Scientist: How does a binder grip a surface of strands where leucine, isoleucine and tyrosine lie among charged side chains? That is the problem posed by Veg protein from Fretibacterium, and our binder is a nanobody, numbered sequentially.

Target: MPRTLTSIKNEINSYKGRLVRCRTSKGRNRTEEREGILLDVYPKLFTVYDESISSTVSFSYAEILTREVELEVLS

Starting nanobody: QVQLVESGGGSVQAGGSLRLSCAASGVTSNLYVMGWFRQAPGKQREFVAAIFVRRGTPYYADSVKGRFTITRDNAKNTMYLQMDSLKPEDTAVYYCNAVEKLSRTEHPSYWGQGTQVTVSS

Predicted structure:
């Protein structure tokens, strides 16, 4: 299916409450990974609660579309 | 292997209360998070509430905040969902979920078979 910001937001909304891993590209072939529960879906961004830091982190749907952030639903 | 059995579902009038239980067997020290999801006919399964095992920190979907309370009894390996001020839109099959964290790359997830909750107006 073609990826649009709307289709990404709809997919993300179906993952509310699920454990996810977000990989963020940092350049020079480096990535950072964050793991947590996907909680809130807002018009342009979603949040993930990362228990390891007891805090929420935000990711935009634009970052998913550009593959600056890759999201994996963990089982 | 973790197995989950839900109970406590039933029929109530709007404004009523129900308490769901999820009994877990085969649970290891790797149990990371437990939660409740629900699915109404013709709709996608949606998140209701979750509780982190280590700290007991609860989280709720906006639609149930202030009305539902998730708790866990470690001694009995049982999770509960207290549902107060029930509305017809809460009608759904409720599923218990558990996630283990075995390693960085292994997070097995387990689901119960579901329990029906029906709220009539």
């Amino acid at each position: 299916m073609p990826r649009t910001l709307t289709s990404i937001k709809n997919e993300i909304n179906s993952y509310k409450g699920r454990l996810v891993r977000c990989r963020t590209s940092k350049g020079r072939n480096r990535t950072e990974e964050r793991e947590g529960i996907l909680l809130d879906v807002y018009p342009k961004l979603f949040t993930v609660y990362d228990e390891s830091i007891s805090s929420t982190v935000s990711f935009s749907y634009a970052e998913i579309l550009t593959r600056e952030v890759e999201l994996e639903v963990l089982s | 292997q973790v197995q989950l059995v839900e109970s406590g579902g039933g029929s109530v009038q709007a404004g009523g209360s129900l308490r769901l239980s999820c009994a877990a067997s085969g649970v290891t020290s790797n149990l990371y998070v437990m939660g409740w999801f629900r699915q109404a006919p013709g709709k996608q399964r949606e998140f209701v509430a979750a509780i982190f095992v280590r700290r007991g920190t609860p989280y709720y979907a906006d639609s149930v905040k202030g009305r539902f309370t998730i708790t866990r009894d470690n001694a009995k390996n049982t999770m509960y969902l207290q549902m107060d001020s029930l509305k017809p839109e809460d009608t759904a099959v409720y599923y218990c979920n558990a996630v283990e964290k075995l390693s960085r790359t292994e997070h097995p997830s387990y689901w119960g078979q579901g329990t029906q909750v029906t709220v009539s107006s």

Colleague: It must cover the greasy groups without stranding polar ones. Every structure and outcome here is a computed prediction, with no experimental measurement behind it.

Scientist: What does the first trial, F52Y with Y59E in the nanobody's CDR2, do?

Colleague: The modelled interface deteriorates. Phe52 originally rests against target Ile37, Tyr49 and Glu51, and Tyr59 against Leu39 and Tyr49. The binder now docks differently, with Glu59 pairing with target Lys44. A charge probably suits that hydrophobic patch poorly.

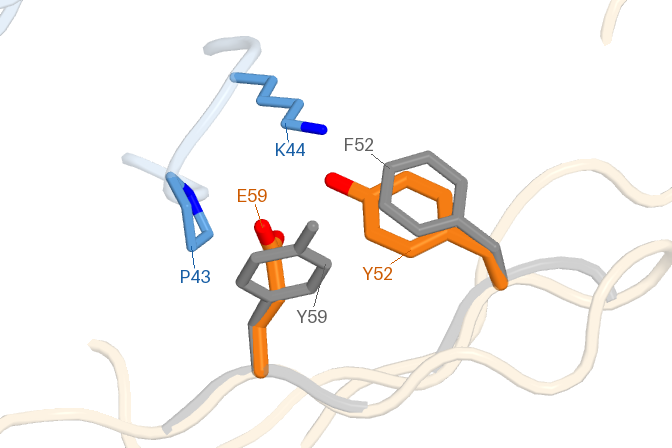
Y59E and F52Y near target Pro43 and Lys44, the old binder laid onto the new pose, with old side chains gray, new ones orange and target residues blue. Each close-up shows one of several predicted models, with close polar atoms joined by dashes; only those that persist from model to model count as bonds in the text.

Scientist: And V99R with R104G, in CDR3?

Colleague: They fall far behind in the prediction, with no reliable placement of the binder. Glycine forfeits Arg104's salt bridge to target Glu33, while a bulky cation replaces Val99 beside target Leu19. Either could be responsible.

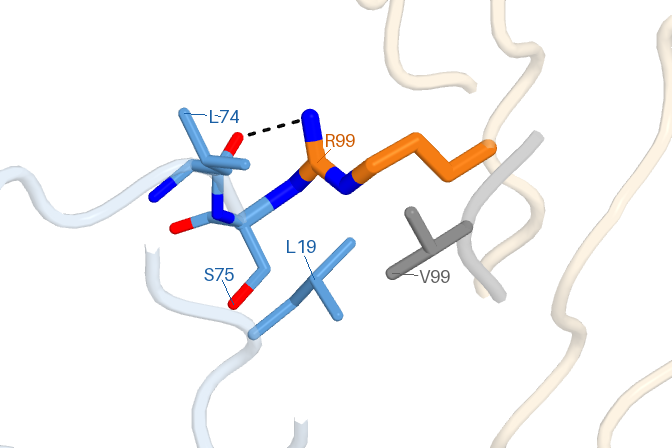
V99R with target Leu19, Leu74 and Ser75.

Scientist: What about H107M and S109N in the same loop?

Colleague: The modelled interface improves, making this the running best. Met107 gives up histidine's hydrogen bond to target Glu35 but still touches it and Leu74. Asn109 stays against target Ser75, and binder Val99 settles onto Leu19. Better nonpolar fit may outweigh the lost bond.

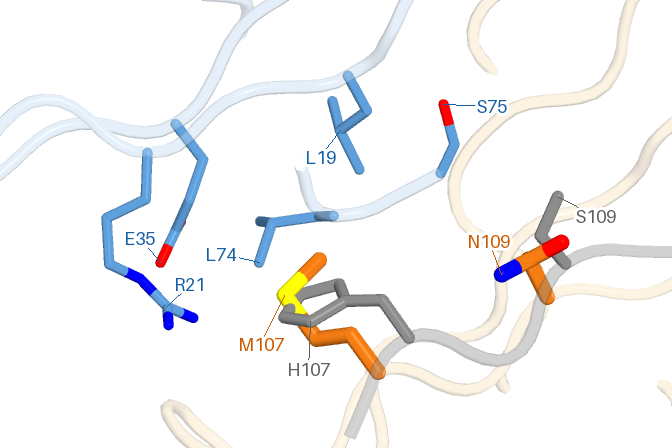
H107M and S109N with target Leu19, Glu35, Leu74 and Ser75.

Scientist: Suppose M107H and N109S undo that, alongside R55G and L102D?

Colleague: That underperforms in silico. His107 regains its bond to target Glu35, but Gly55 loses arginine's hydrogen bond to target Ser54, and binder Arg104 loses its salt bridge. Position 102 makes no lasting contact either way.

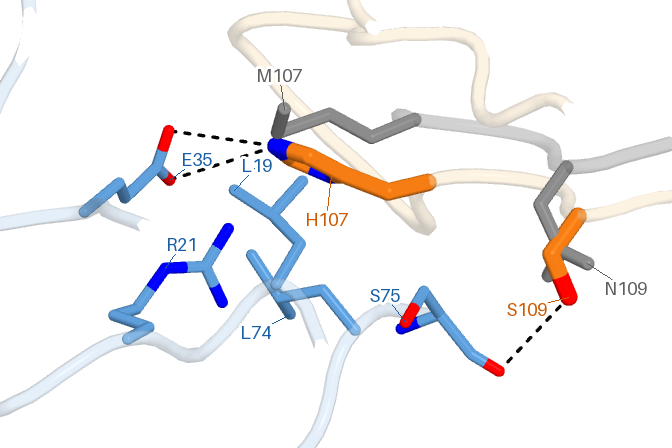
M107H and N109S with target Leu19, Glu35, Leu74 and Ser75.

Scientist: How do R55K and Y59V fare?

Colleague: The modelled interaction gets much stronger, and both join the running best. Lys55 trades target Ser54 for Glu51, while Val59 still covers Leu39 and Tyr49. Binder Thr57 now meets Tyr49 and hydrogen-bonds to Glu51, and binder Tyr32 bonds to Glu35. Perhaps the smaller valine lets CDR2 sit closer.

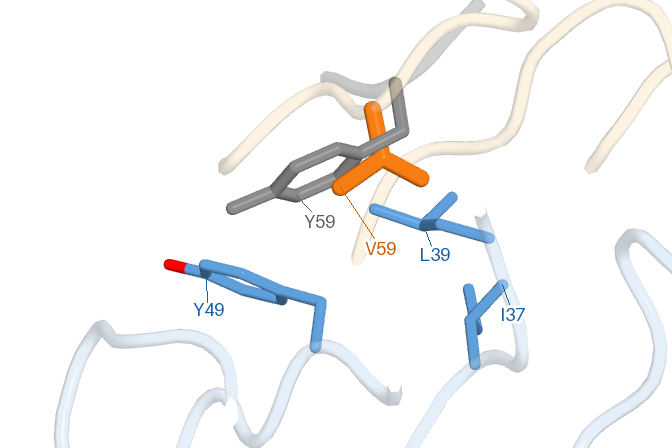
Y59V with target Ile37, Leu39 and Tyr49.

Scientist: Then Y32K in CDR1, with T105S in CDR3?

Colleague: The prediction is about level, so neither is kept. Lys32 still touches target Leu19 and replaces tyrosine's hydrogen bond to Glu35 with a salt bridge, apparently an even exchange. Position 105 stays clear of the target.

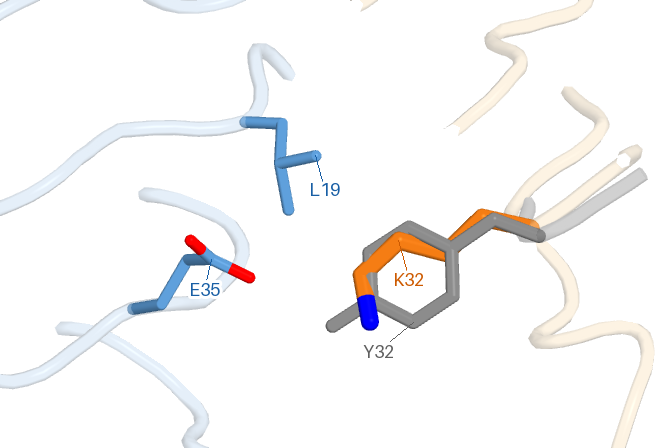
Y32K with target Leu19 and Glu35.

Scientist: What happens with F52L and M107T?

Colleague: They are predicted to impair binding. Leu52 reaches the same target residues as phenylalanine, and Thr107 exchanges side-chain packing for a hydrogen bond to target Leu74's backbone. Both are smaller, so they may bury less surface.

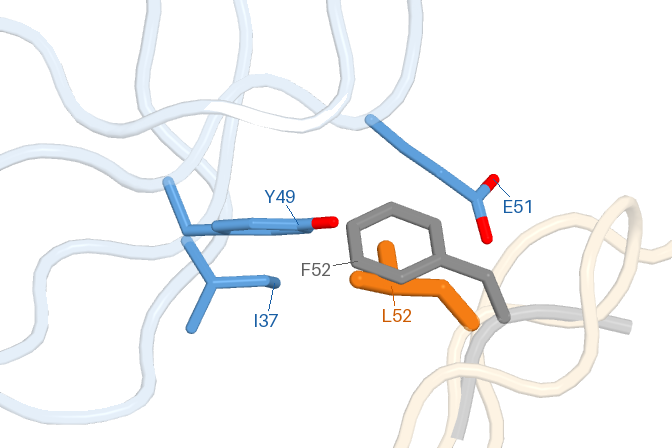
F52L with target Ile37, Tyr49 and Glu51.

Scientist: And F52L paired with T57L?

Colleague: The modelled interface deteriorates sharply. Leu52 keeps its neighbours and Leu57 still lies against target Tyr49, but without a hydroxyl it cannot bond to Glu51. That may leave the carboxylate poorly satisfied.

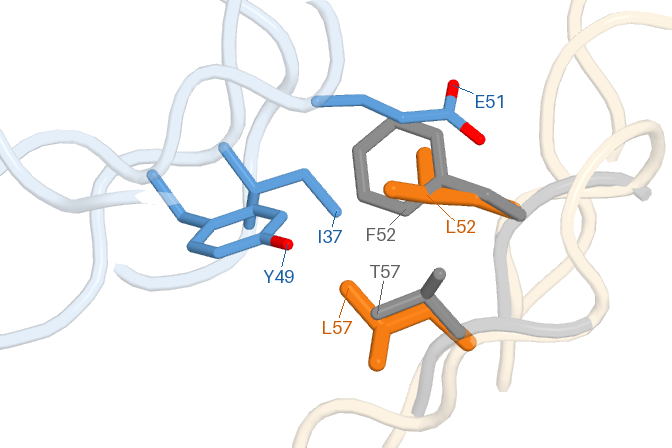
F52L and T57L with target Ile37, Tyr49 and Glu51.

Scientist: What if F52L comes with V33P in CDR1?

Colleague: This comes out far behind in the prediction. Pro33 presses on target Leu19 and Ile37, which valine only grazes, yet binder Tyr32 loses its bond to Glu35. Proline may constrain the loop awkwardly, though Leu52, with unchanged partners, is also suspect.

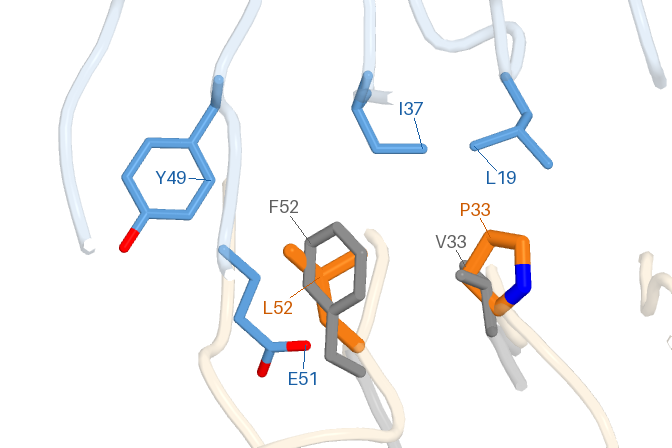
F52L and V33P with target Leu19, Ile37, Tyr49 and Glu51.

Scientist: How about Y32R with F52Y?

Colleague: The modelled interaction gets weaker, although Tyr52 adds hydrogen bonds to the backbone of target Ile37 and Tyr49. Arg32 leaves target Leu19 and forms a salt bridge with Glu35, while binder Lys101 loses its own. The cations may be competing for that carboxylate.

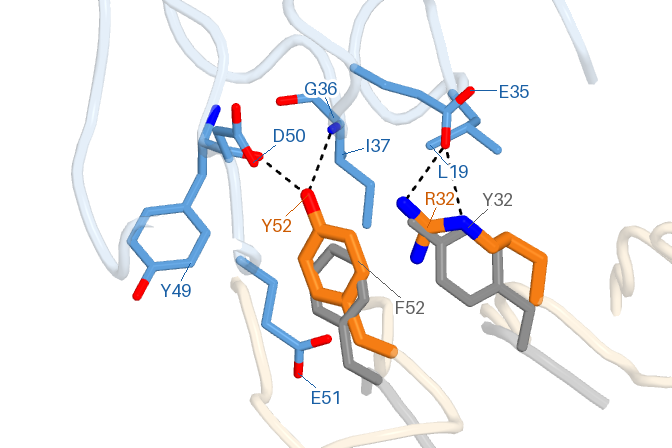
F52Y and Y32R with target Leu19, Glu35, Ile37 and Tyr49.

Scientist: Next, Y32R, F52V, R54K and T57Y together?

Colleague: They underperform badly in silico, and the binder shifts. Arg32 abandons target Leu19 and Glu35, and Tyr57 moves from Tyr49 and Glu51 to Leu39. Val52 retains its partners, and position 54 still only skims Glu51. Shrinking 52 while enlarging 57 plausibly spoils the fit.

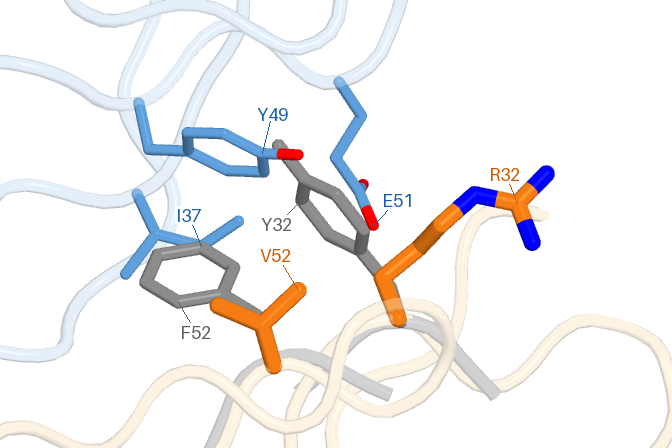
F52V and Y32R with target Ile37, Tyr49 and Glu51, the old binder laid onto the new pose.

Scientist: What of F52Y, K55G, M107H and N109S?

Colleague: Predicted binding is essentially unchanged, and the running best stays. Tyr52 bonds to the target backbone, Gly55 uses its own backbone to bond to Glu51, and His107 holds Leu74. These may offset Thr57's lost bond to Glu51 and Ser109's looser touch on Ser75.

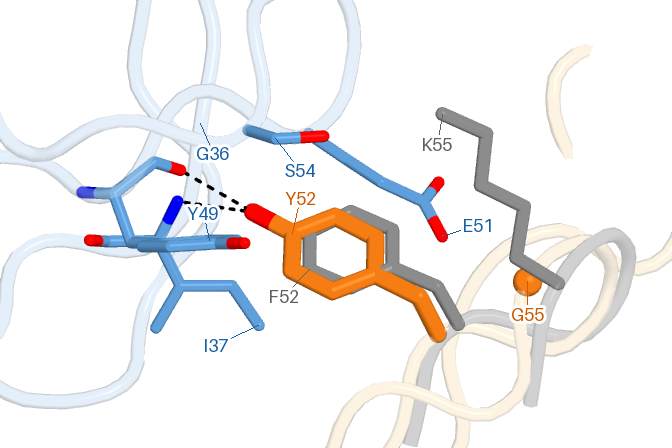
F52Y and K55G with target Ile37, Tyr49, Glu51 and Ser54.

Scientist: And Y32F with F52W?

Colleague: The modelled interface holds about steady, so they are not adopted. Trp52 covers the same target residues as phenylalanine. Phe32 keeps target Leu19 without bonding to Glu35, suggesting that bond is dispensable.

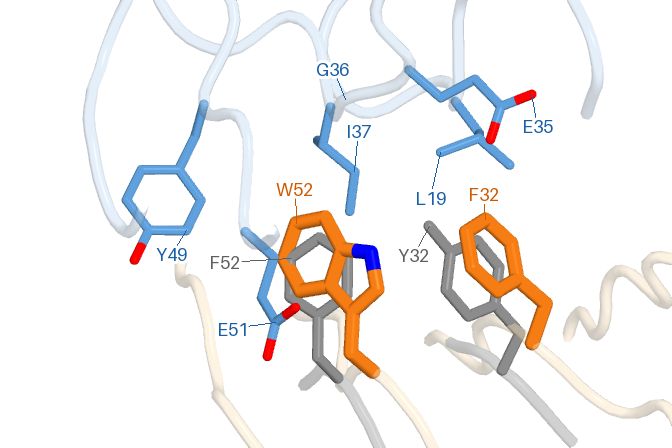
F52W and Y32F with target Leu19, Glu35, Ile37 and Tyr49.

Scientist: Take Y32F, F52L, T57L and V59I. What follows?

Colleague: They are predicted to impair binding severely. The binder slides, carrying Phe32 from target Leu19 to Ile37 and Glu51. Leu52 loses Glu51, Ile59 loses Tyr49, and Leu57 has no stable partner. Hydrophobicity alone seems unable to hold CDR2 in place.

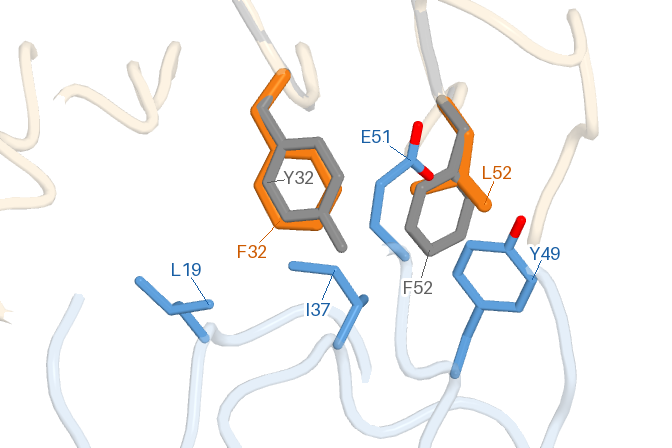
Y32F and F52L with target Leu19, Ile37, Tyr49 and Glu51, the old binder laid onto the new pose.

Scientist: What do T57E and M107E do?

Colleague: The pair comes out behind in the prediction. Glu57 hydrogen-bonds to target Tyr49 and Ser54, and Glu107 leaves Leu74 to pair with Arg21. However, they lie near target Glu51 and Glu35 respectively, so repulsion may outweigh those gains.

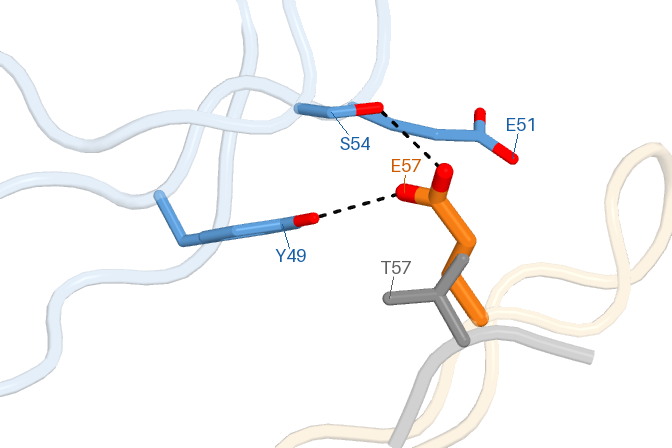
T57E with target Tyr49, Glu51 and Ser54.

Scientist: And F52Y, K55G, V59Y and N109S?

Colleague: The modelled interaction gets much weaker. Tyr52 bonds to target Tyr49's backbone and Ser109 stays on Ser75, but Gly55 scarcely reaches Glu51. Tyr59 retains valine's partners, yet binder Thr57 comes off Tyr49. The other substitutions appeared earlier in a level result, so suspicion falls on bulk at 59, though position 107 also differs.

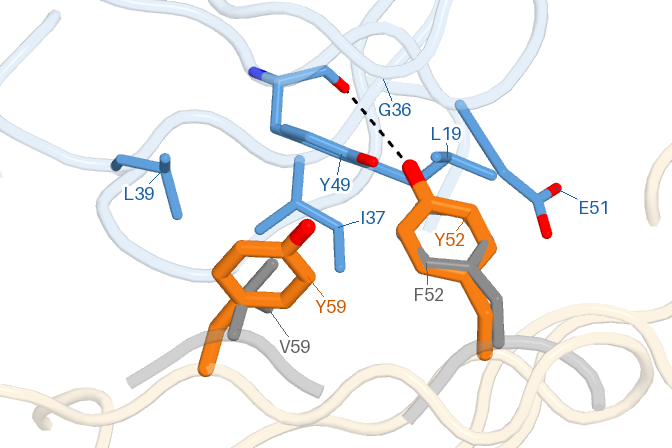
F52Y and V59Y with target Ile37, Leu39, Tyr49 and Glu51.

Scientist: How do A50H, K55R, V59L and N109T compare?

Colleague: They perform about equally in silico and are not kept. His50 and Thr109 bond to the backbone of target Gly17 and Leu74 respectively, Arg55 pairs with Glu51, and Leu59 also reaches Ile37. Possibly offsetting this, binder Tyr32 loses its Glu35 bond and Met107 leaves Leu74.

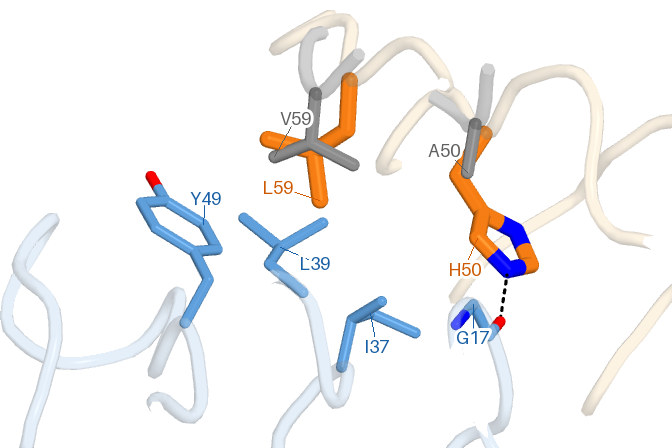
V59L and A50H with target Gly17, Ile37, Leu39 and Tyr49.

Scientist: What about S29F, Y32K, T57S and T105S?

Colleague: They are predicted to improve binding and become the running best. Ser57 preserves the hydrogen bond to target Glu51 and nestles against both it and Tyr49, while binder Lys55 gains a backbone bond to Glu51. Lys32 keeps Leu19 but not Glu35, and Ser105 brushes Arg21. Since Y32K with T105S was level earlier, T57S or S29F probably matters, although Phe29 has no steady contact to explain a gain.

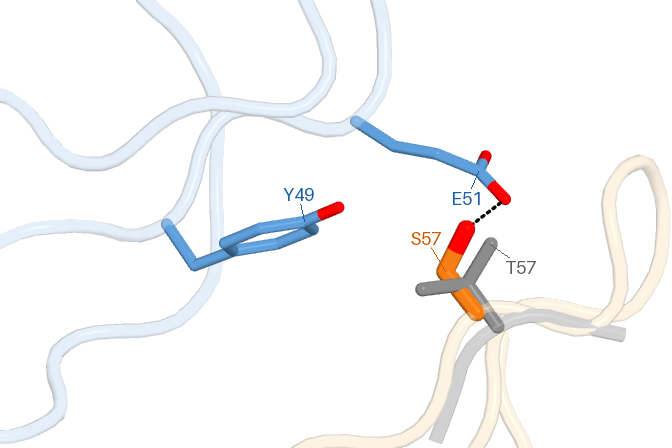
T57S with target Tyr49 and Glu51.

Scientist: Which design is best overall?

Colleague: That last one, far ahead of the start in the prediction, with a confidently modelled interface. It carries S29F, Y32K, R55K, T57S, Y59V, T105S, H107M and S109N.

Final nanobody: QVQLVESGGGSVQAGGSLRLSCAASGVTFNLKVMGWFRQAPGKQREFVAAIFVRKGSPVYADSVKGRFTITRDNAKNTMYLQMDSLKPEDTAVYYCNAVEKLSRSEMPNYWGQGTQVTVSS

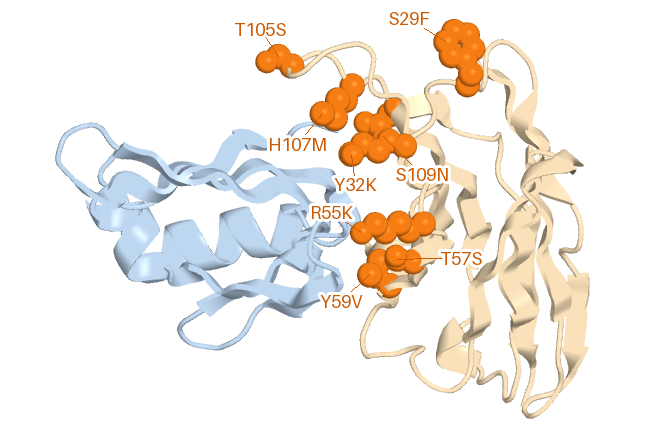
The final complex, target pale blue and binder pale orange, with side chains that differ from the start as orange spheres.

Scientist: So what does this target want from a binder?

Colleague: The predictions favor a snug CDR2 over target Ile37, Leu39, Tyr49 and Glu51: an aromatic ring at 52, a small hydroxyl residue at 57, valine or perhaps leucine at 59, and lysine or possibly arginine at 55. Binder position 32 should cover target Leu19, as lysine, tyrosine and phenylalanine can. Framework Phe37 and Phe47 lie over target Gly17, though neither was varied. In CDR3, they favor keeping Arg104 paired with target Glu33, Met107 against Leu74 and Asn109 against Ser75.

Designs fare worse in the predictions with aliphatic residues at 52, larger ones at 57, tyrosine or glutamate at 59, arginine at 32, proline at 33, or acids beside the target's glutamates. Because substitutions always came in groups, these preferences remain inferences.